Side-chain preferences of an antibody Fv modelled against a bacterial GTP cyclohydrolase

The surface covered by the binder was a largely helical patch on GTP cyclohydrolase from a Coxiellaceae bacterium. It comprised one face of a helix, the loop that followed it and parts of neighbouring helices, and it mixed small, polar and charged residues with hydrophobic ones. All structures and outcomes described here were computed, and none came from a binding measurement.

The target sequence was: MHMFIIELTYTQPIDIVEQWLASHKAYLQEHFASGEFIASGPKIPRDGGIIVCIADQKSIQALIEEDPFYQQGIAEFRVREFKVSRHHDALKRLVDSDSSA

The starting antibody Fv was: VH: EVQLLESGGGLVQPGGSLRLSCAASGFTLSKYLISWVRQAPGKGLEWVSAISGVLGITYYADSVKGRFTISRDNSKNTLYLQMNSLRAEDTAVYYCAKIKIHPEKPGFWGQGTLVTVSS VL: DIQMTQSPSSLSASVGDRVTITCRASQSVEELLNWYQQKPGKAPKLLIYAANNLESGVPSRFSGSGSGTDFTLTISSLQPEDFATYYCQQVLEIPQTFGQGTKVEIK

In silico complex, binder last:
Amino acid sequence: MHMFIIELTYTQPIDIVEQWLASHKAYLQEHFASGEFIASGPKIPRDGGIIVCIADQKSIQALIEEDPFYQQGIAEFRVREFKVSRHHDALKRLVDSDSSA
Amino acid sequence: EVQLLESGGGLVQPGGSLRLSCAASGFTLSKYLISWVRQAPGKGLEWVSAISGVLGITYYADSVKGRFTISRDNSKNTLYLQMNSLRAEDTAVYYCAKIKIHPEKPGFWGQGTLVTVSS
Amino acid sequence: DIQMTQSPSSLSASVGDRVTITCRASQSVEELLNWYQQKPGKAPKLLIYAANNLESGVPSRFSGSGSGTDFTLTISSLQPEDFATYYCQQVLEIPQTFGQGTKVEIK
């Protein structure tokens, strides 16, 4: 199973970021609900954010392009893919590949 | 044209079983979290169960855990709710729904199907 | 689970009145709250999503506000077709729970 780290780095002032934060959170929740997103949060210090997700290589760019922060030029996006070789037991349901149902 | 259409409701005795279907047209069920929501006569809306799109992870309200099973058949674009050990308090109209969250993603409710559990 | 409490449970109003319905969450749901209208025998109809976004085709007399734990649905000038039951729903976490409903009746 492959996962992606999506790193956002803000390119606009924090007051602009905050104007669009609600739509960004709605975008995140849509994909948490559908199961693509596993975790997300602001970086420390807050110059952007991180999204941890499960997607395939074909779909990762489309997923990024749905983000209001991408659409409005509020952040730069960097993507790192990795293969999950080990995981905590609490994540077992996410790692199990029973998606054929 | 996007639609969700529930079927399979009916009259059943306590302890019986029933399987509800929710057929989707105009969109792919397996892309989204799809929920069953029910409404007992004269009562409010109650979330019952959901299945996530990407991983197919299933979720249940405590009131139905162990008795109801949500599933889907992606080749038929259809969601199911298998209801076992039915009780009078399971009497309700059952809706399937994609809950609206993001402006660019859909939100749809079916028309509902009535399940009546009585002697 | 996040508990959603609506106020009032019912209200009586006249055509043209400003109506305000509130919804309180037991913990923050951010802006992730929907409002629905339901008429007898019908499926719920989405009015407002993500606290303050008007669904397409919904009249502009409906508006939503709030974030965190306290949310408000406002009908600026009540119309005859607005007599219905209204529900809030948090959509942050599973179970995506509903408020108990607010019945709006003609005076």

Residues were numbered sequentially along each chain, without an antibody numbering scheme, and binder residues were marked VH or VL. In the starting model, CDR-H3 lay across target A26, Y27, Q29 and E30 and reached E66. CDR-H2 met the target backbone at S34 and extended towards R93 and L94, while VL covered the helix between A22 and Q29. Each variant was compared with its parent, the best design at that point.

The first variant combined VH I101F with VL E31W and scored far below the starting design. VH I101 had rested against target A26, Q29 and E30, and VL E31 against A22. With both aromatic replacements, the Fv could not be placed reliably on the target. The larger rings may have crowded the helix, although neither mutation was tested alone.

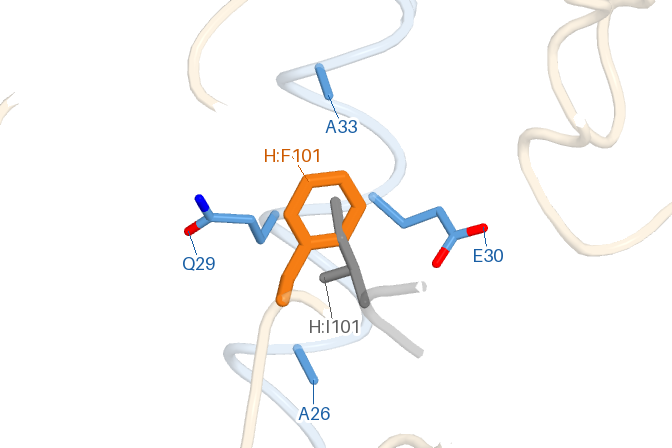
VH I101F beside target A26, Q29, E30 and A33, with the old side chain in gray, the new one in orange and target residues in blue. Here and below, any dashes link polar atoms that lie close in one sampled model; only those that persist from model to model count as bonds in the text.

VH L55I and VH H102Y together scored above the parent. VH I55 touched target G35 and S97, whereas the leucine had touched I54 and L94. VH Y102 kept the histidine's packing against target A26 and Y27, exchanged E30 for P68, and formed a hydrogen bond to the backbone of E66. Elsewhere, VL E30 lost contact with target K25. The longer reach of tyrosine plausibly helped it span neighbouring helices, but the gain belonged to the pair, and both mutations were carried forward.

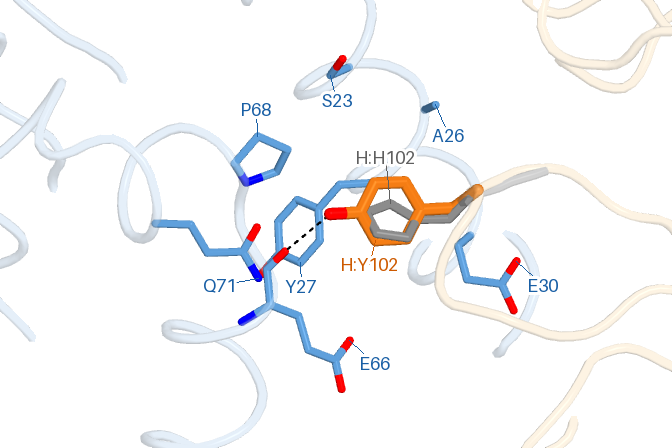
VH H102Y among target residues including A26, Y27, E30, E66 and P68.

With VH E104P, the design scored above its parent, and the proline was retained. The glutamate's hydrogen bond to target Q71 gave way to packing against E66. The backbones of VH I101 and VH Y102 gained hydrogen bonds to target E30, and the tyrosine reached S23 while losing its bond to E66. VH I55 also left target S97. Proline restricts backbone rotation and may have held CDR-H3 in a shape suited to target E30. Removing a negative charge near acidic target residues could also have helped.

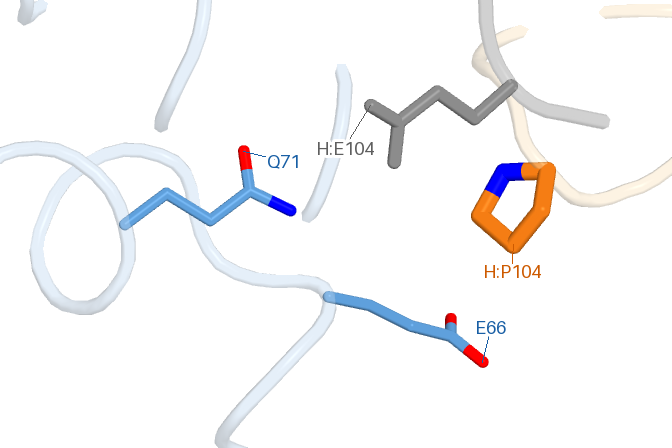
VH E104P with target E66 and Q71.

VH K98H scored about level with the parent, which was kept. The lysine's salt bridge to target E30 became a hydrogen bond from histidine, a shorter and usually neutral side chain. VH K105 switched its salt bridge from target E66 to E36, and the VL V91 backbone lost its bond to Q29. A polar contact with target E30 therefore appeared adequate here, although the rearrangement brought no net benefit.

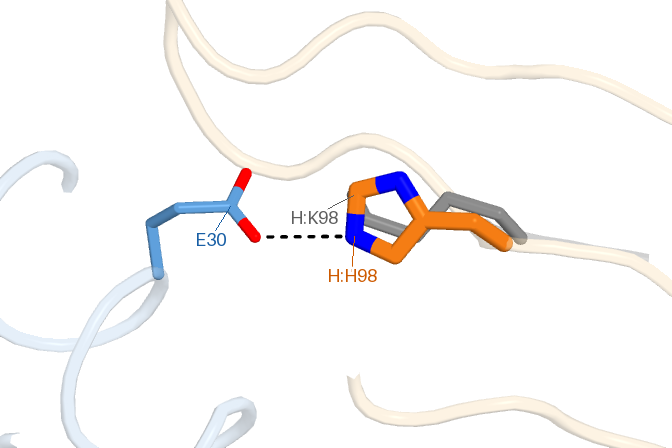
VH K98H next to target E30.

The variant carrying VH L33I scored far below the parent. The leucine in CDR-H1 had packed against target A33, and its replacement left no dependable model of the complex. Isoleucine has the same size as leucine but branches closer to the backbone, so the result suggested that shape mattered here beyond simple hydrophobicity.

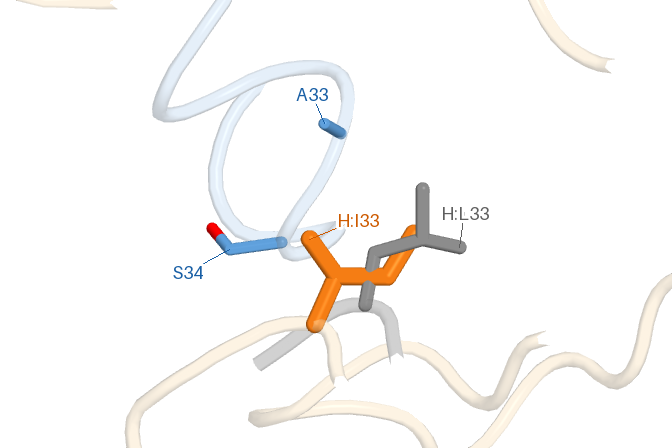
VH L33I with target A33 and S34.

VH K105R scored above the parent and took its place. Lysine had lain against target E30 and formed a salt bridge with E66. Arginine preserved both interactions, added packing and a hydrogen bond with target H31, and extended the salt bridging to E36. Its broad, flat guanidinium group can donate hydrogen bonds in several directions, which probably suited this cluster of glutamates better than the compact amino group of lysine.

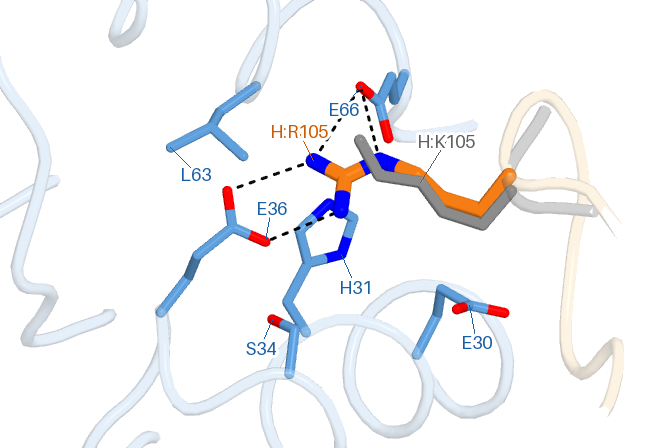
VH K105R among target residues including E30, H31, E36 and E66.

Combining VH S52I, VH K100R and VH R105S gave a variant that scored far below the parent and had no reliable placement. VH S52 had only grazed target A33, S34 and G35, and VH K100 had been similarly marginal at E30. Serine lacks the length and charge to sustain the network around VH R105, making that loss a likely contributor. Crowding by the other mutations could not be excluded.

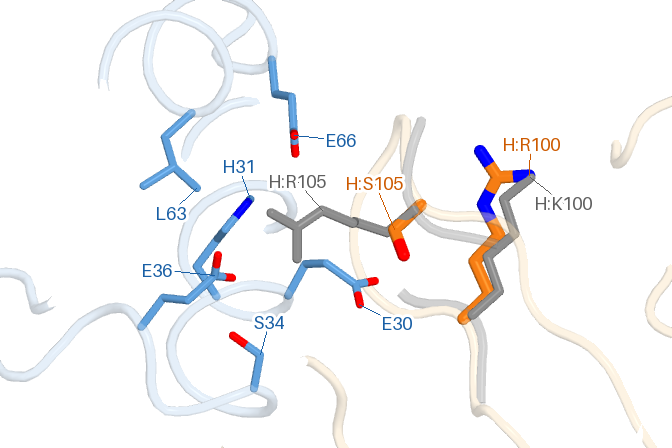
VH R105S and VH K100R, overlaid on the parent's pose, near target E30, H31, E36 and E66.

The next variant contained VH G53H, VH I101N and VL E31L, and it scored far below the parent. VH G53 had shared a main-chain hydrogen bond with target S34, VH I101 had covered Q29 and E30, and VL E31 had touched A22. No trustworthy arrangement emerged for the variant. Histidine may have disturbed a close backbone approach that glycine allowed, and asparagine offered less nonpolar surface than isoleucine, but the effects were not separable.

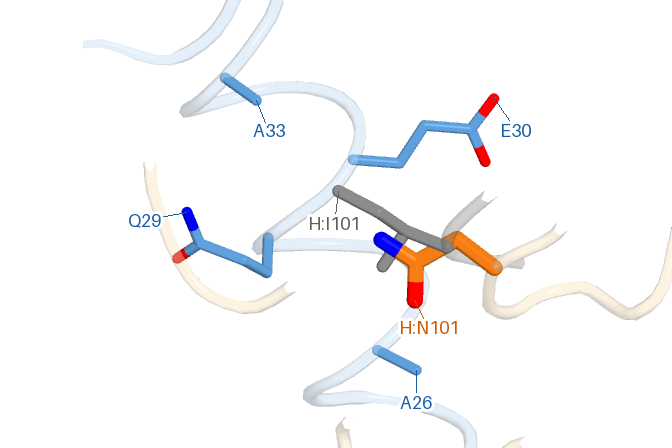
VH I101N with target A26, Q29, E30 and A33.

VH V54I, VH I101D and VH R105K jointly scored far below the parent, leaving the position of the Fv uncertain. VH V54 had bonded to the backbone of target S34 and lain against G35 and E36. The return to lysine presumably surrendered the advantage of arginine, yet earlier parents had formed an interface with VH K105, so it seemed an incomplete explanation. Aspartate at VH 101, where isoleucine had contacted target E30, plausibly added charge repulsion.

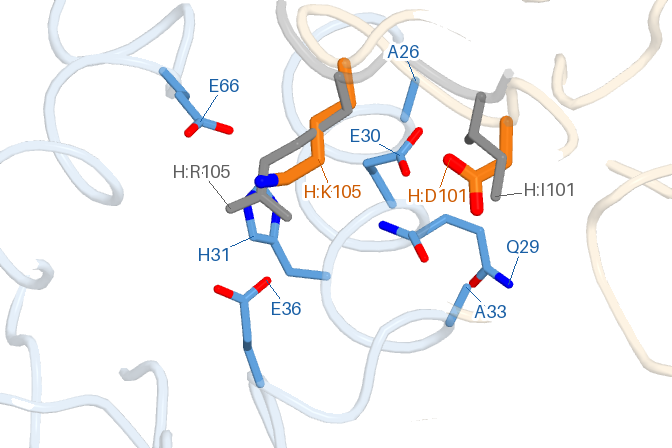
VH R105K and VH I101D, overlaid on the parent's pose, near target Q29, E30, H31, E36 and E66.

A variant with VH S52F, VH V54L and VH I55M, all in CDR-H2, scored far below the parent. This loop had run close to target S34, G35 and E36, with VH I55 also reaching L94. The mutated Fv had no well-defined position on the target. Each replacement was larger or longer, so the loop may have lost its close fit, although no single mutation could be blamed.

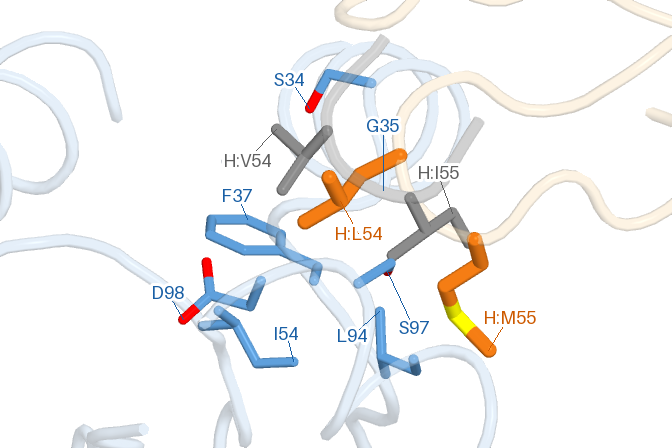
VH V54L and VH I55M near target residues including S34, G35, I54 and L94.

On its own, VH R105Y scored far below the parent. Arginine had linked target H31, E36 and E66, whereas tyrosine yielded no credible placement from which to read contacts. Tyrosine can pack and form hydrogen bonds but cannot supply a positive charge, which pointed to the salt bridges as an important part of this position's role.

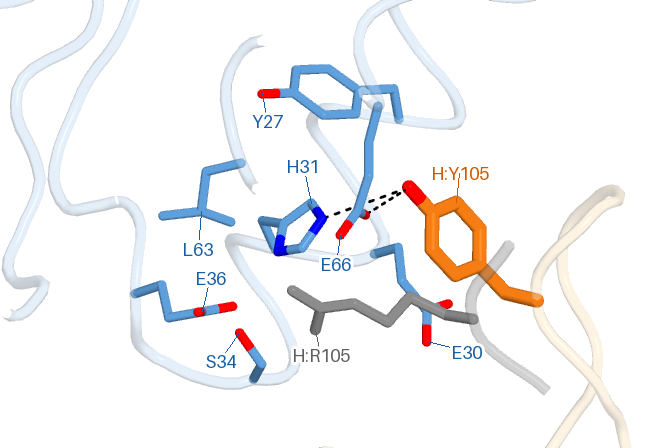
VH R105Y among target residues including Y27, E30, H31, E36 and E66.

Phenylalanine at the same position, VH R105F, scored far below the parent too. The Fv shifted, and the ring settled against target A26, Y27 and E30 without the arginine's polar interactions. In CDR-H2, VH V54 lost its backbone bond to target S34 and its contact with G35, while VH I55 moved from target L94 to I54. Taken with the other replacements, this suggested that a long cationic side chain at VH 105 helped position the whole Fv.

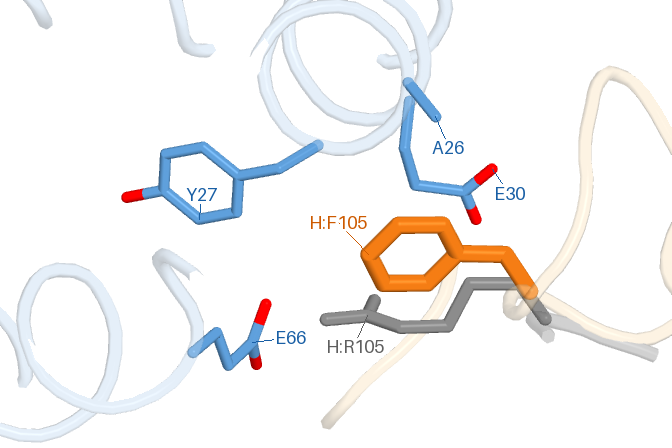
VH R105F with target A26, Y27, E30 and E66, the parent being overlaid on the variant's pose.

When VH K31R, VH K100R and VL L32A were combined, the design scored far below the parent. VH R31 remained at the fringe of target S34 and E36, and VH R100 lost the lysine's faint contact with E30. VL A32 no longer made steady contact where leucine had covered target A26 and Q29. This was the clearest structural loss and a plausible cause, and a new hydrogen bond from VH Y102 to target S23 did not compensate.

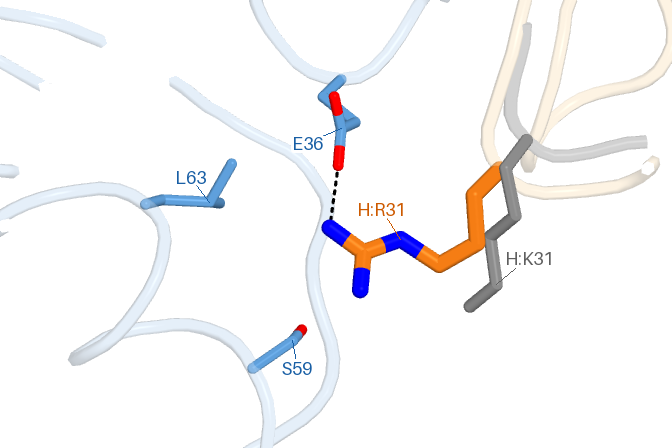
VH K31R with target E36, S59 and L63.

The single mutation VL L32F scored far below the parent. Phenylalanine retained the packing against target A26 and Q29 and added K25, so the contacts did not explain the decline. A rigid ring may have fitted this space less well than an aliphatic side chain.

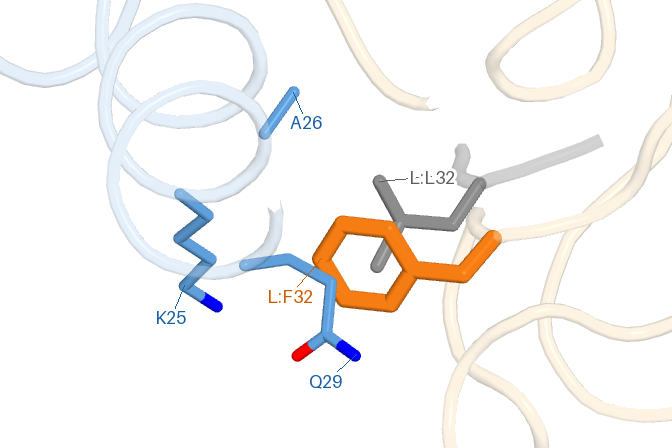
VL L32F beside target K25, A26 and Q29.

VH I57V scored about the same as the parent and was not adopted. Isoleucine had packed against target R93, which the shorter valine only brushed. The lack of a clear penalty implied that this outlying contact contributed little.

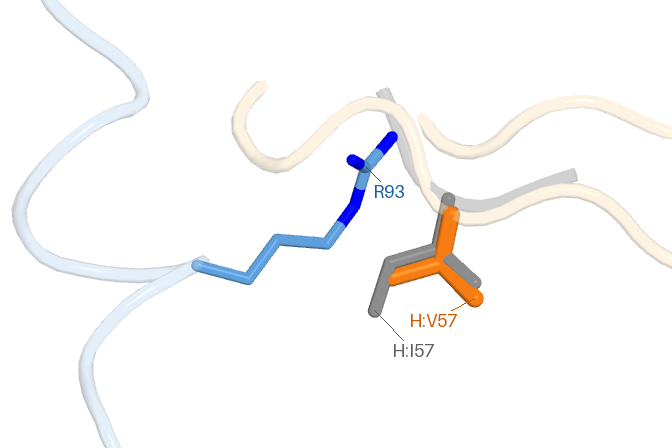
VH I57V next to target R93.

A variant bearing VH P106K, VL E31Q and VL L32I scored above the parent, and all three mutations were kept. VL Q31 still touched target A22, and VL I32 still covered A26 and Q29. Neither proline nor lysine at VH 106 contacted the target consistently, while VH R105 lost its packing against H31 but kept the hydrogen bond. The contacts offered no clear reason for the gain. A more positive net charge near the target's glutamates, or a subtle change in loop shape, remained possible explanations.

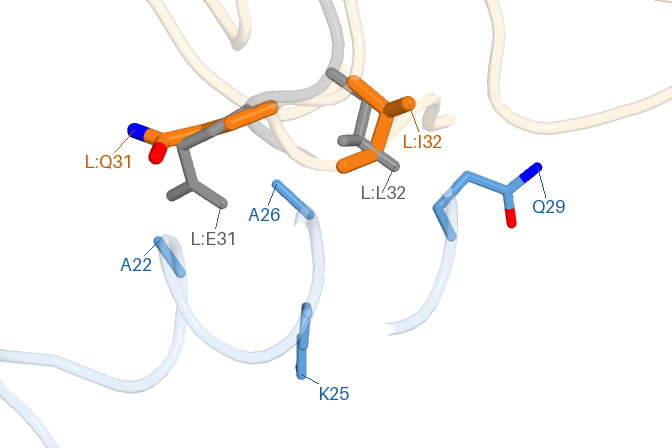
VL L32I and VL E31Q with target A22, K25, A26 and Q29.

This variant was the best design overall. It scored far above the starting Fv, had a confidently predicted interface, and carried VH L55I, H102Y, E104P, K105R and P106K together with VL E31Q and L32I.

Its sequence was: VH: EVQLLESGGGLVQPGGSLRLSCAASGFTLSKYLISWVRQAPGKGLEWVSAISGVIGITYYADSVKGRFTISRDNSKNTLYLQMNSLRAEDTAVYYCAKIKIYPPRKGFWGQGTLVTVSS VL: DIQMTQSPSSLSASVGDRVTITCRASQSVEQILNWYQQKPGKAPKLLIYAANNLESGVPSRFSGSGSGTDFTLTISSLQPEDFATYYCQQVLEIPQTFGQGTKVEIK

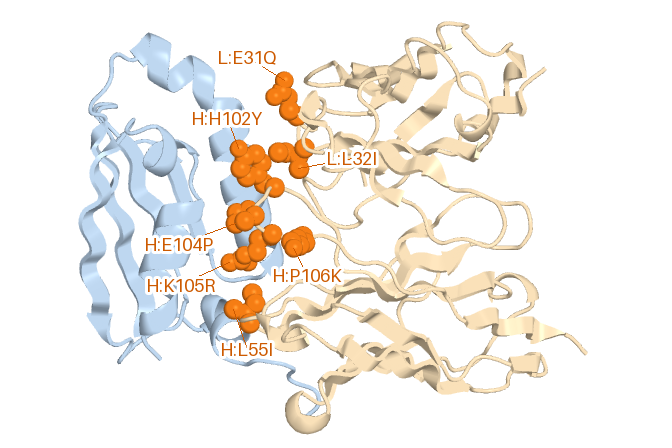
The whole final complex, with the target in pale blue, the binder in pale orange and side chains differing from the start as orange spheres.

Overall, the predictions favored a binder that met target E30, E36 and E66 with positive charge and hydrogen-bond donors from CDR-H3. The clearest preference was for arginine at VH 105, with lysine a poorer alternative and aromatic residues strongly disfavored. Proline was preferred to glutamate at VH 104, and either lysine or histidine served at VH 98. VH I101 and VH Y102 supplied aliphatic and aromatic packing along the helix while their backbones bonded to target E30, although both positions were varied only alongside others.

Around this centre, the predictions favored closely fitting side chains of modest size. These were leucine at VH 33 against target A33, a compact VH G53 and V54 segment against the backbone of target S34, and leucine or isoleucine at VL 32 over target A26 and Q29. The backbones of VL V91 and L92 also held target Q29, while VH 57 tolerated shortening to valine. The changes to avoid were isoleucine at VH 33, phenylalanine at VL 32 and loss of the charge at VH 105. On the weaker evidence of combined mutations, the predictions also argued against added bulk in CDR-H2, polar or aromatic replacements at VH 101, and truncation of VL 32.